The target is the chemotaxis response regulator CheY from Oligoflexales.

Target sequence: MTEKKSLLIIDDEGDIAEILATLLEDEFECEYVVSGEEGLNKIQTNQYSAIITDLEMPDISGINIIKTVRENNDNIPIFISTGHDHAHPKVQTALSIGAQAALHKPFLDPDDLIATLKPHLG

Starting minibinder: NESRRSERRRRILEARLRQFILVLERGEMSIEELEEELRKLLAKFTKEDLEEFLEMFERVAESYPGDESWERIREVILKALEEK

The two are predicted to dock like this:
Amino acid sequence: MTEKKSLLIIDDEGDIAEILATLLEDEFECEYVVSGEEGLNKIQTNQYSAIITDLEMPDISGINIIKTVRENNDNIPIFISTGHDHAHPKVQTALSIGAQAALHKPFLDPDDLIATLKPHLG
Amino acid sequence: NESRRSERRRRILEARLRQFILVLERGEMSIEELEEELRKLLAKFTKEDLEEFLEMFERVAESYPGDESWERIREVILKALEEK
């Protein structure tokens, strides 16, 4: 039996975070938090295989999550959760500073999510 | 283990339904786009999953009687079920 990889989901919309965690629970061990501050705290105190962060949170933006993690020489895979399409400047900025890929809301198909996540998890 | 697997399967179906309902309620996607995404998703369901999905959908739909968007989505689900 292979050990499931752990994911941290950071999204201030708790319903969305819970839905995402539920859709991924068959393949991953998911934990979610509902603020950027909680997210950074978890990253500092735990080891995760990857982080999924929303871009727009009222306390700490997803872009700042990415910056903070990368500034600490942490190469952990980071994915952004967003309602913006791929061309949006915030999505492009996040990818340019270290996000691996975007997961585009709404999340309806776990197979699509898993196909995006799995290639970057090692 | 059978009971746990059945419960997990049901929770995943409920999460899929809940996201679908949120998209409808918030107007985040056109109804035409949503119908297409729903058809893709439902094509992957077993008949048993689809029957359960419909039952869950109908319970929530009771809060929106006569709503045209909800009627259109119901028809997508029913058509998918007929094809199983």
């Amino acid at each position: 039996m292979t050990e499931k990889k752990s994911l941290l989901i950071i999204d201030d919309e708790g319903d969305i975070a819970e839905i995402l965690a539920t859709l991924l629970e068959d393949e991953f061990e998911c934990e979610y938090v509902v603020s950027g501050e909680e997210g950074l705290n978890k990253i500092q105190t735990n080891q995760y295989s990857a982080i999924i962060t929303d871009l727009e949170m009222p306390d700490i933006s997803g872009i700042n999550i990415i910056k903070t993690v990368r500034e600490n020489n942490d190469n952990i895979p980071i994915f952004i959760s967003t309602g913006h399409d791929h061309a949006h400047p915030k999505v492009q900025t996040a990818l340019s500073i270290g996000a691996q890929a975007a997961l585009h809301k709404p999340f309806l198909d776990p197979d699509d999510l898993i196909a995006t996540l799995k290639p970057h998890l090692g | 283990n059978e009971s746990r697997r059945s419960e997990r399967r049901r929770r995943i179906l409920e999460a899929r339904l809940r996201q679908f309902i949120l998209v409808l309620e918030r107007g985040e996607m056109s109804i035409e786009e949503l119908e297409e995404e729903l058809r893709k998703l439902l094509a992957k369901f077993t008949k048993e999953d689809l029957e359960e999905f419909l039952e869950m959908f109908e319970r929530v739909a009771e809060s929106y009687p006569g709503d045209e968007s909800w009627e259109r989505i119901r028809e997508v689900i029913l058509k998918a079920l007929e094809e199983k």

Every structure and binding outcome here is a prediction drawn from a modelled interface, not a measurement.

If p.Leu22Arg is introduced into the binder, binding is predicted to weaken. Leu22, in the binder's first helix, only grazes the target's Asp15, Ile16 and Ile19. With arginine, the complex cannot be modelled reliably, so there are no new contacts to read. Perhaps a long, charged side chain sits badly beside two isoleucines. The starting design remains the current lead.

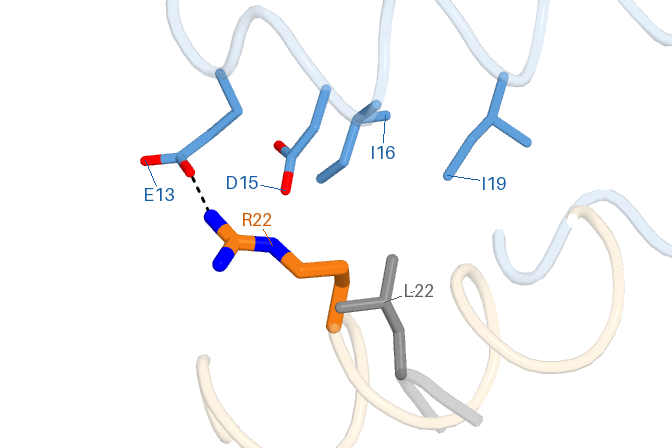
Close-up of p.Leu22Arg near target Glu13, Asp15, Ile16 and Ile19, with the old side chain gray, the new one orange and target residues blue. Dashes in these pictures mark polar contacts in a single prediction; only those that persist from model to model count as bonds in the text.

My reading of the prediction is that p.Arg16Gln + p.Arg18Lys + p.Leu78Arg greatly strengthens binding. In helix 1, Arg16 rests against target Pro110, whereas Gln16 hydrogen-bonds to the backbone of Leu108. Lys18 keeps the arginine's contacts with target Glu18 and Ile19 and adds packing and a salt bridge with Asp15. Binder Gln19 also gains a hydrogen bond to the backbone of Phe107, and Ala15 reaches target Ile19. Position 78, in helix 4, has no lasting target contact. The new polar anchors plausibly explain the gain, though no single substitution can be credited. This becomes the current lead.

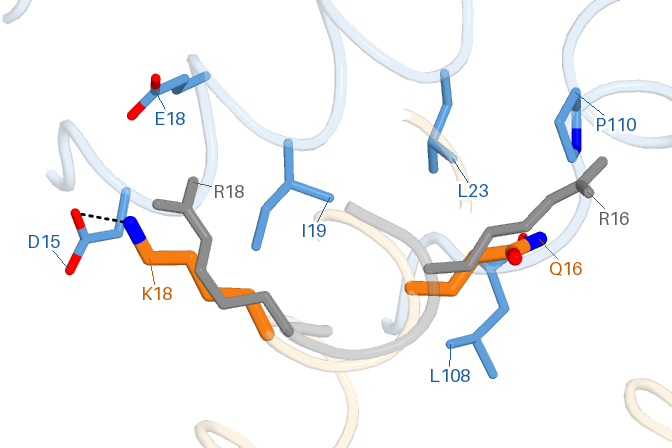
Close-up of p.Arg16Gln and p.Arg18Lys with target Asp15, Glu18, Ile19, Leu108 and Pro110.

Bearing p.Val23Ile, the binder is expected to bind less strongly. Both side chains lie against target Pro106 from helix 1, so the extra carbon finds no new partner, and binder Lys18 loses its salt bridge to Glu18. The site may have little room for added bulk. Valine stays.

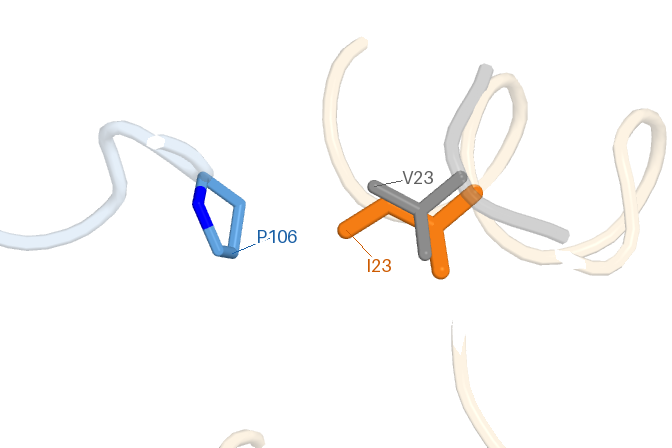
Close-up of p.Val23Ile with target Pro106.

Against this target, p.Ala15Arg + p.Gln16Arg makes for a much worse predicted binder. In the current lead, Ala15 nestles against target Ile19 and Thr22, and Gln16 holds the Leu108 backbone. The variant gives no trustworthy pose. Since the starting design accommodates Arg16, I suspect crowding at position 15, but the pair cannot be separated. Neither is kept.

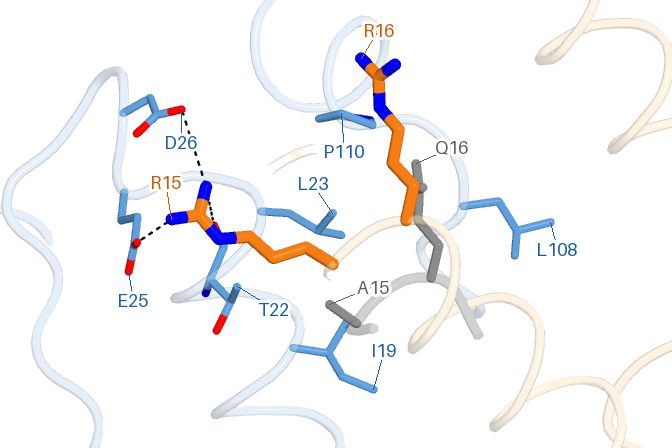
Close-up of p.Ala15Arg and p.Gln16Arg with target Ile19, Thr22, Leu23, Leu108 and Pro110.

If p.Ile12Val + p.Val23Thr is introduced, modelled binding improves. Position 12, in helix 1, brushes target Thr22, Leu23 and Pro110 with either side chain, and Thr23 touches Pro106 more lightly than valine does. Binder Arg8 gains packing against Asp26, while Lys18 loses its bridge to Glu18, so that bridge is evidently dispensable. These contacts do not clearly explain the improvement. Both substitutions pass into the current lead.

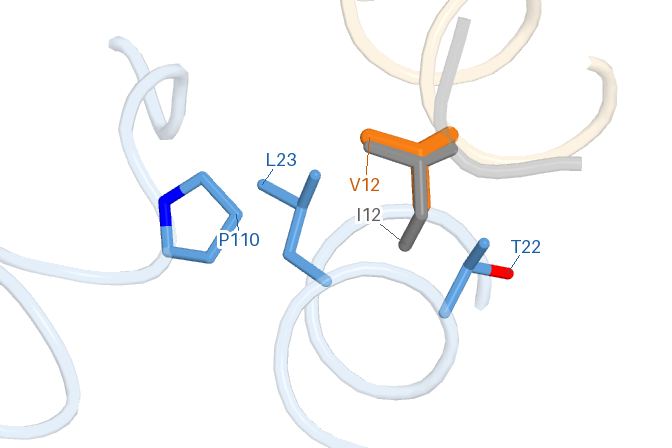
Close-up of p.Ile12Val with target Thr22, Leu23 and Pro110.

My guess from the model is that p.Asn1Ser leaves binding essentially unchanged. Neither residue engages the target from the binder's N-terminus, and the substitution is not kept.

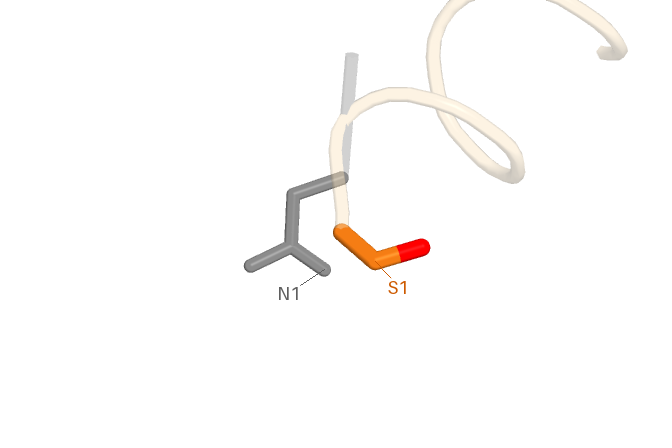
Close-up of p.Asn1Ser, with no target residue near enough to draw.

Bearing p.Ala15Asn + p.Gln19Met + p.Phe20Leu, all in helix 1, the binder is predicted to bind far less strongly. Asn15 meets the same target Ile19 and Thr22 as alanine, but brings a larger, polar group to them. Met19 retains the glutamine's packing on target Ile19, Pro106, Phe107 and Leu108 and adds Ile16, but cannot make the hydrogen bond to Phe107. Leu20 largely gives up the phenylalanine's contact with Leu108. Any of these could contribute, and the current lead stands.

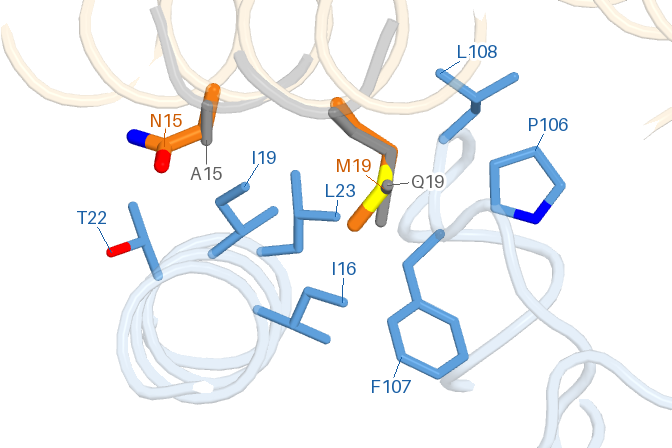
Close-up of p.Ala15Asn and p.Gln19Met with target Ile16, Ile19, Thr22, Pro106, Phe107 and Leu108.

Against the target, p.Gln19Arg makes for a far poorer binder in the model. Arginine abandons the glutamine's site beside Pro106, Phe107 and Leu108 and lies against Asp15 and Ile16. The whole binder shifts: Arg8, Val12 and Gln16 find new packing, but Gln16 loses its backbone hydrogen bond, and Ala15 and Lys18 each lose a contact. I infer that this largely nonpolar site cannot house so long a charged group. Glutamine stays.

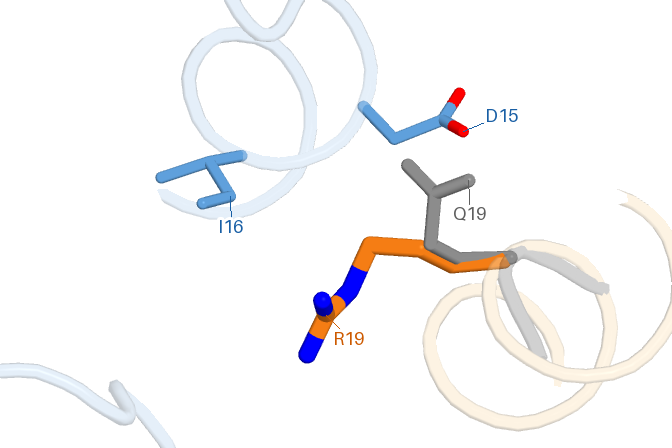
Close-up of p.Gln19Arg with target Asp15 and Ile16, the old binder laid onto the new pose.

If p.Arg11Tyr is introduced, predicted binding weakens sharply. Arg11, in helix 1, forms a salt bridge with target Glu25, whereas tyrosine only leans on Thr22. A neutral ring seems a poor substitute for a positive charge facing this acidic stretch of target helix. The variant is dropped.

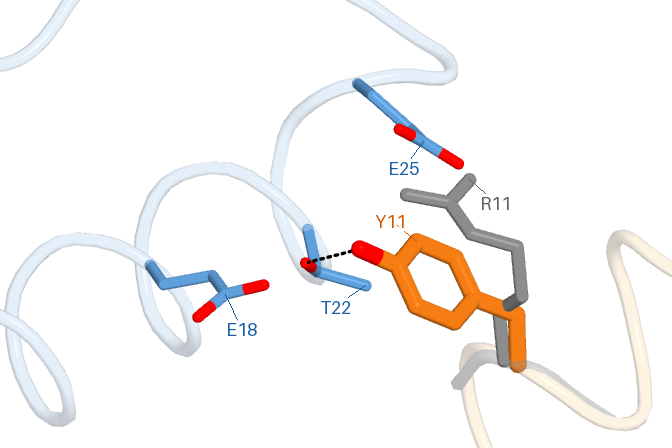
Close-up of p.Arg11Tyr with target Glu18, Thr22 and Glu25.

My expectation is that p.Gln19Glu weakens binding. Glutamate keeps all the glutamine's packing and a hydrogen bond to the Phe107 backbone, so the contacts alone do not explain the loss. The likely cost is stripping water from a carboxylate among nonpolar residues, on an already acidic surface. The current lead is unchanged.

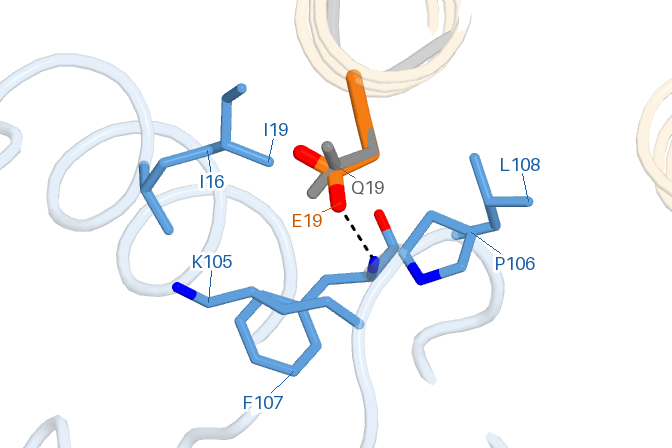
Close-up of p.Gln19Glu with target Ile19, Lys105, Pro106, Phe107 and Leu108.

Bearing p.Phe20Leu alone, the binder is predicted to bind more strongly. Leucine only skims target Leu108, where phenylalanine sits firmly against it, and binder Arg8 loses its packing on Asp26. Nothing in the contacts accounts for the gain, although a smaller side chain might let the helix settle more comfortably. This becomes the current lead, and it makes Leu20 an unlikely cause of the loss it earlier shared with Asn15 and Met19.

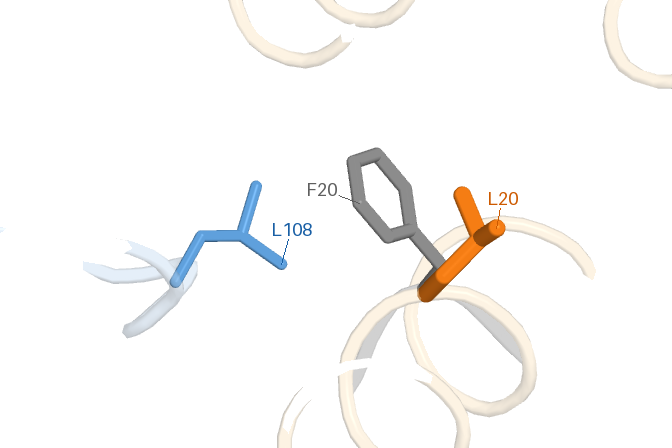
Close-up of p.Phe20Leu with target Leu108.

Against the target, p.Arg8Leu + p.Gln19Leu + p.Leu41Ser makes for a much weaker modelled binder. Leu8, early in helix 1, trades the salt bridge with Asp26 for packing on Glu25 and Asp26. Leu19 keeps the glutamine's packing without its hydrogen bond. In helix 2, Ser41 still touches Leu108 and Asp109 and adds a hydrogen bond to the Leu108 backbone. Binder Ala15 also exchanges Ile19 for Leu23, and Lys18 loses packing on Asp15. The lost polar contacts may outweigh the new one, but the blame cannot be divided. None is carried forward.

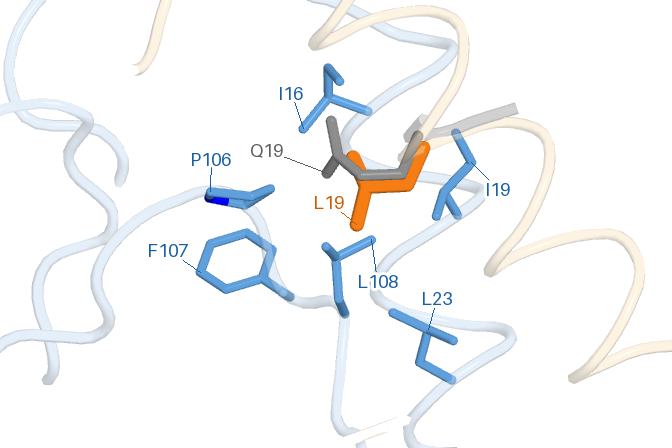
Close-up of p.Gln19Leu with target Ile19, Pro106, Phe107 and Leu108.

If p.Lys79Glu is introduced, binding is expected to stay about the same. This charge reversal lies in helix 4, where neither side chain holds on to the target. Lysine stays.

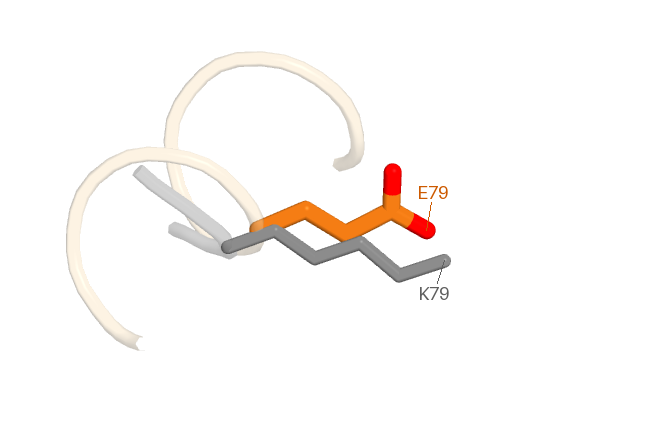
Close-up of p.Lys79Glu, with no target residue near enough to draw.

My reading is that p.Arg11Lys + p.Gln19Met leaves predicted binding about where it is. Lys11 preserves the bridge to Glu25 and adds contact with Thr22. Met19 again gains Ile16 while losing the Phe107 hydrogen bond. Binder Arg8 picks up packing and a salt bridge with Glu25, plus a hydrogen bond to the Thr22 backbone, so gains may be offsetting losses. Methionine is thus tolerable in this setting, which turns suspicion for the earlier loss toward Asn15. The current lead stays.

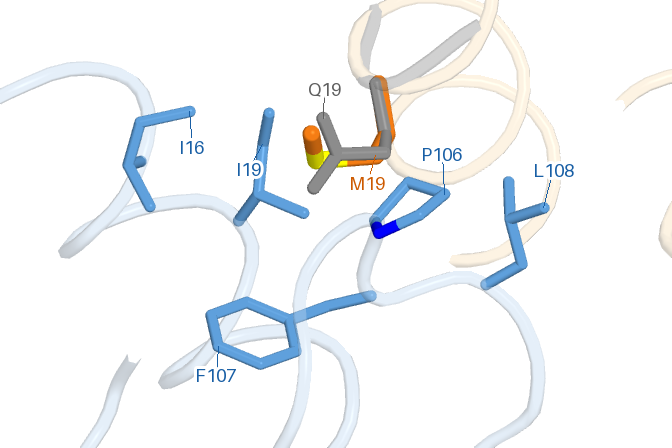
Close-up of p.Gln19Met with target Ile16, Ile19, Pro106, Phe107 and Leu108.

Bearing p.Gly27Arg, the binder has much the same predicted strength. Position 27 is in the loop after helix 1, and even arginine finds no steady partner on the target from there. Glycine is retained.

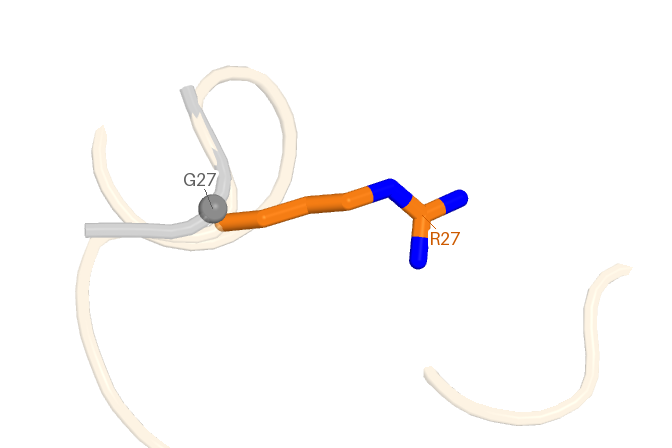
Close-up of p.Gly27Arg, with no target residue near enough to draw.

Against the target, p.Leu41His makes for a worse predicted binder. Histidine contacts Leu108 and Asp109 as leucine does, but binder Lys44, a turn along helix 2, loses its salt bridge to Asp111. The rigid, polar ring may suit Leu108 less well and disturb that neighbouring pair. Leucine stays.

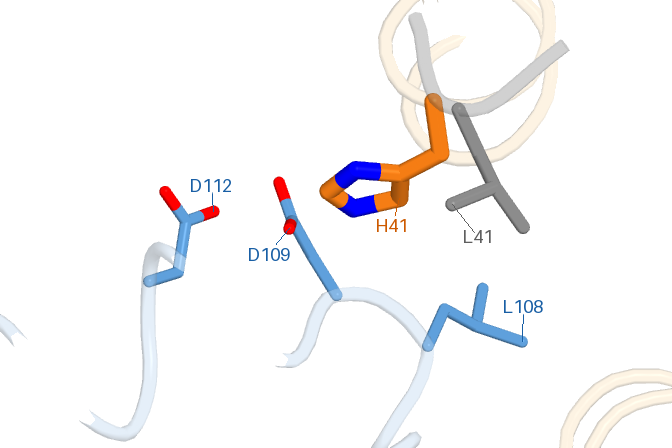
Close-up of p.Leu41His with target Leu108 and Asp109.

If p.Arg26Gln is introduced, modelled binding stays about the same. Arg26, at the end of helix 1, forms a salt bridge with target Glu13, while glutamine makes no lasting contact. This peripheral bridge apparently adds little, perhaps because water competes for it. The substitution is not adopted.

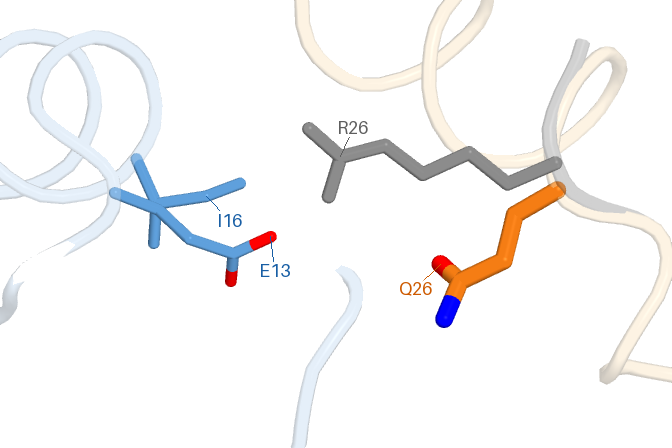
Close-up of p.Arg26Gln with target Glu13 and Ile16.

My guess from the prediction is that p.Glu52Ile + p.Arg74Gly + p.Glu82Ala makes little difference to binding. Position 52 is in helix 3 and the others are in helix 4, and none engages the target before or after. The current lead is kept.

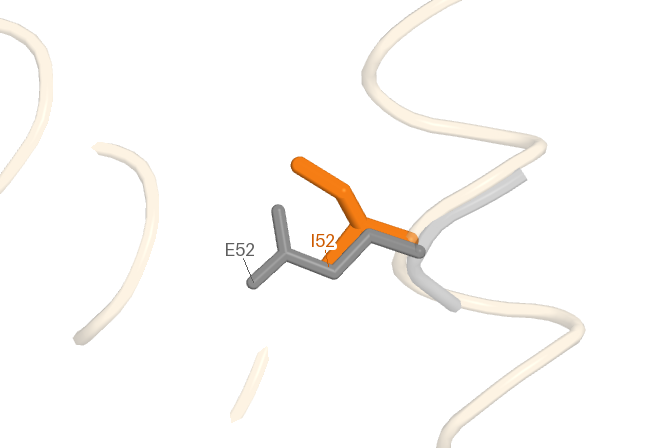
Close-up of p.Glu52Ile, with no target residue near enough to draw.

Bearing p.Gln16Glu, the binder is expected to bind far less strongly. The hydrogen bond to the Leu108 backbone disappears, leaving glutamate in only glancing contact with Leu23, Leu108 and Pro110. A carboxylate cannot donate a hydrogen bond as the amide can, and its charge is probably unwelcome near target Asp109 and Asp111. Glutamine stays.

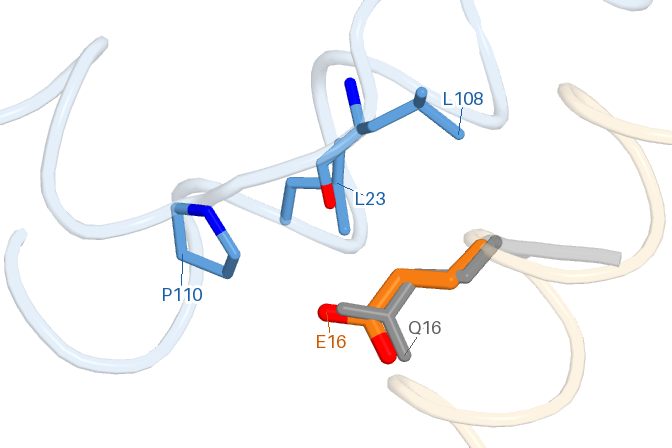
Close-up of p.Gln16Glu with target Leu23, Leu108 and Pro110.

The best design overall carries p.Ile12Val + p.Arg16Gln + p.Arg18Lys + p.Phe20Leu + p.Val23Thr + p.Leu78Arg. It is predicted to bind far better than the starting design, and its interface is modelled with confidence.

Final sequence: NESRRSERRRRVLEAQLKQLILTLERGEMSIEELEEELRKLLAKFTKEDLEEFLEMFERVAESYPGDESWERIREVIRKALEEK

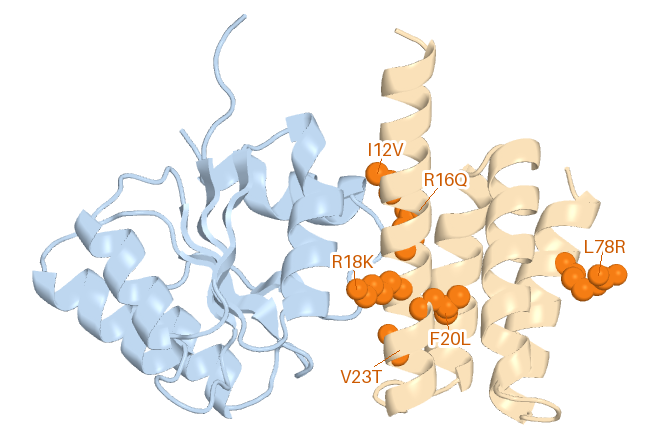
The final complex, with the target pale blue, the binder pale orange and side chains that differ from the start as orange spheres.

For this target, the predictions favor a binder helix with a neutral centre and basic flanks. Binder Gln16 and Gln19 anchor it to the backbone of target Leu108 and Phe107. Glutamate is disfavored at both positions, as is arginine at 19, although methionine passes there alongside Lys11. Position 15, against target Ile19 and Thr22, appears to need a small residue such as alanine, though larger ones appear only in combinations. The models also prefer modest bulk nearby: leucine over phenylalanine at 20, Val12 with Thr23, and no isoleucine at 23 or arginine at 22.

Around that centre, they favor positive side chains facing the target's acids, most clearly at binder position 11, where tyrosine is costly in place of the bridge to Glu25. Arg8 pairs with Asp26, Lys18 with Asp15, and Lys44 with Asp109 and Asp111, while the bridge from Arg26 seems optional. Leucine is preferred to histidine at 41, against Leu108, and binder Met29 rests on Pro106. Substitutions at positions that never reach the target offer little predicted benefit on their own.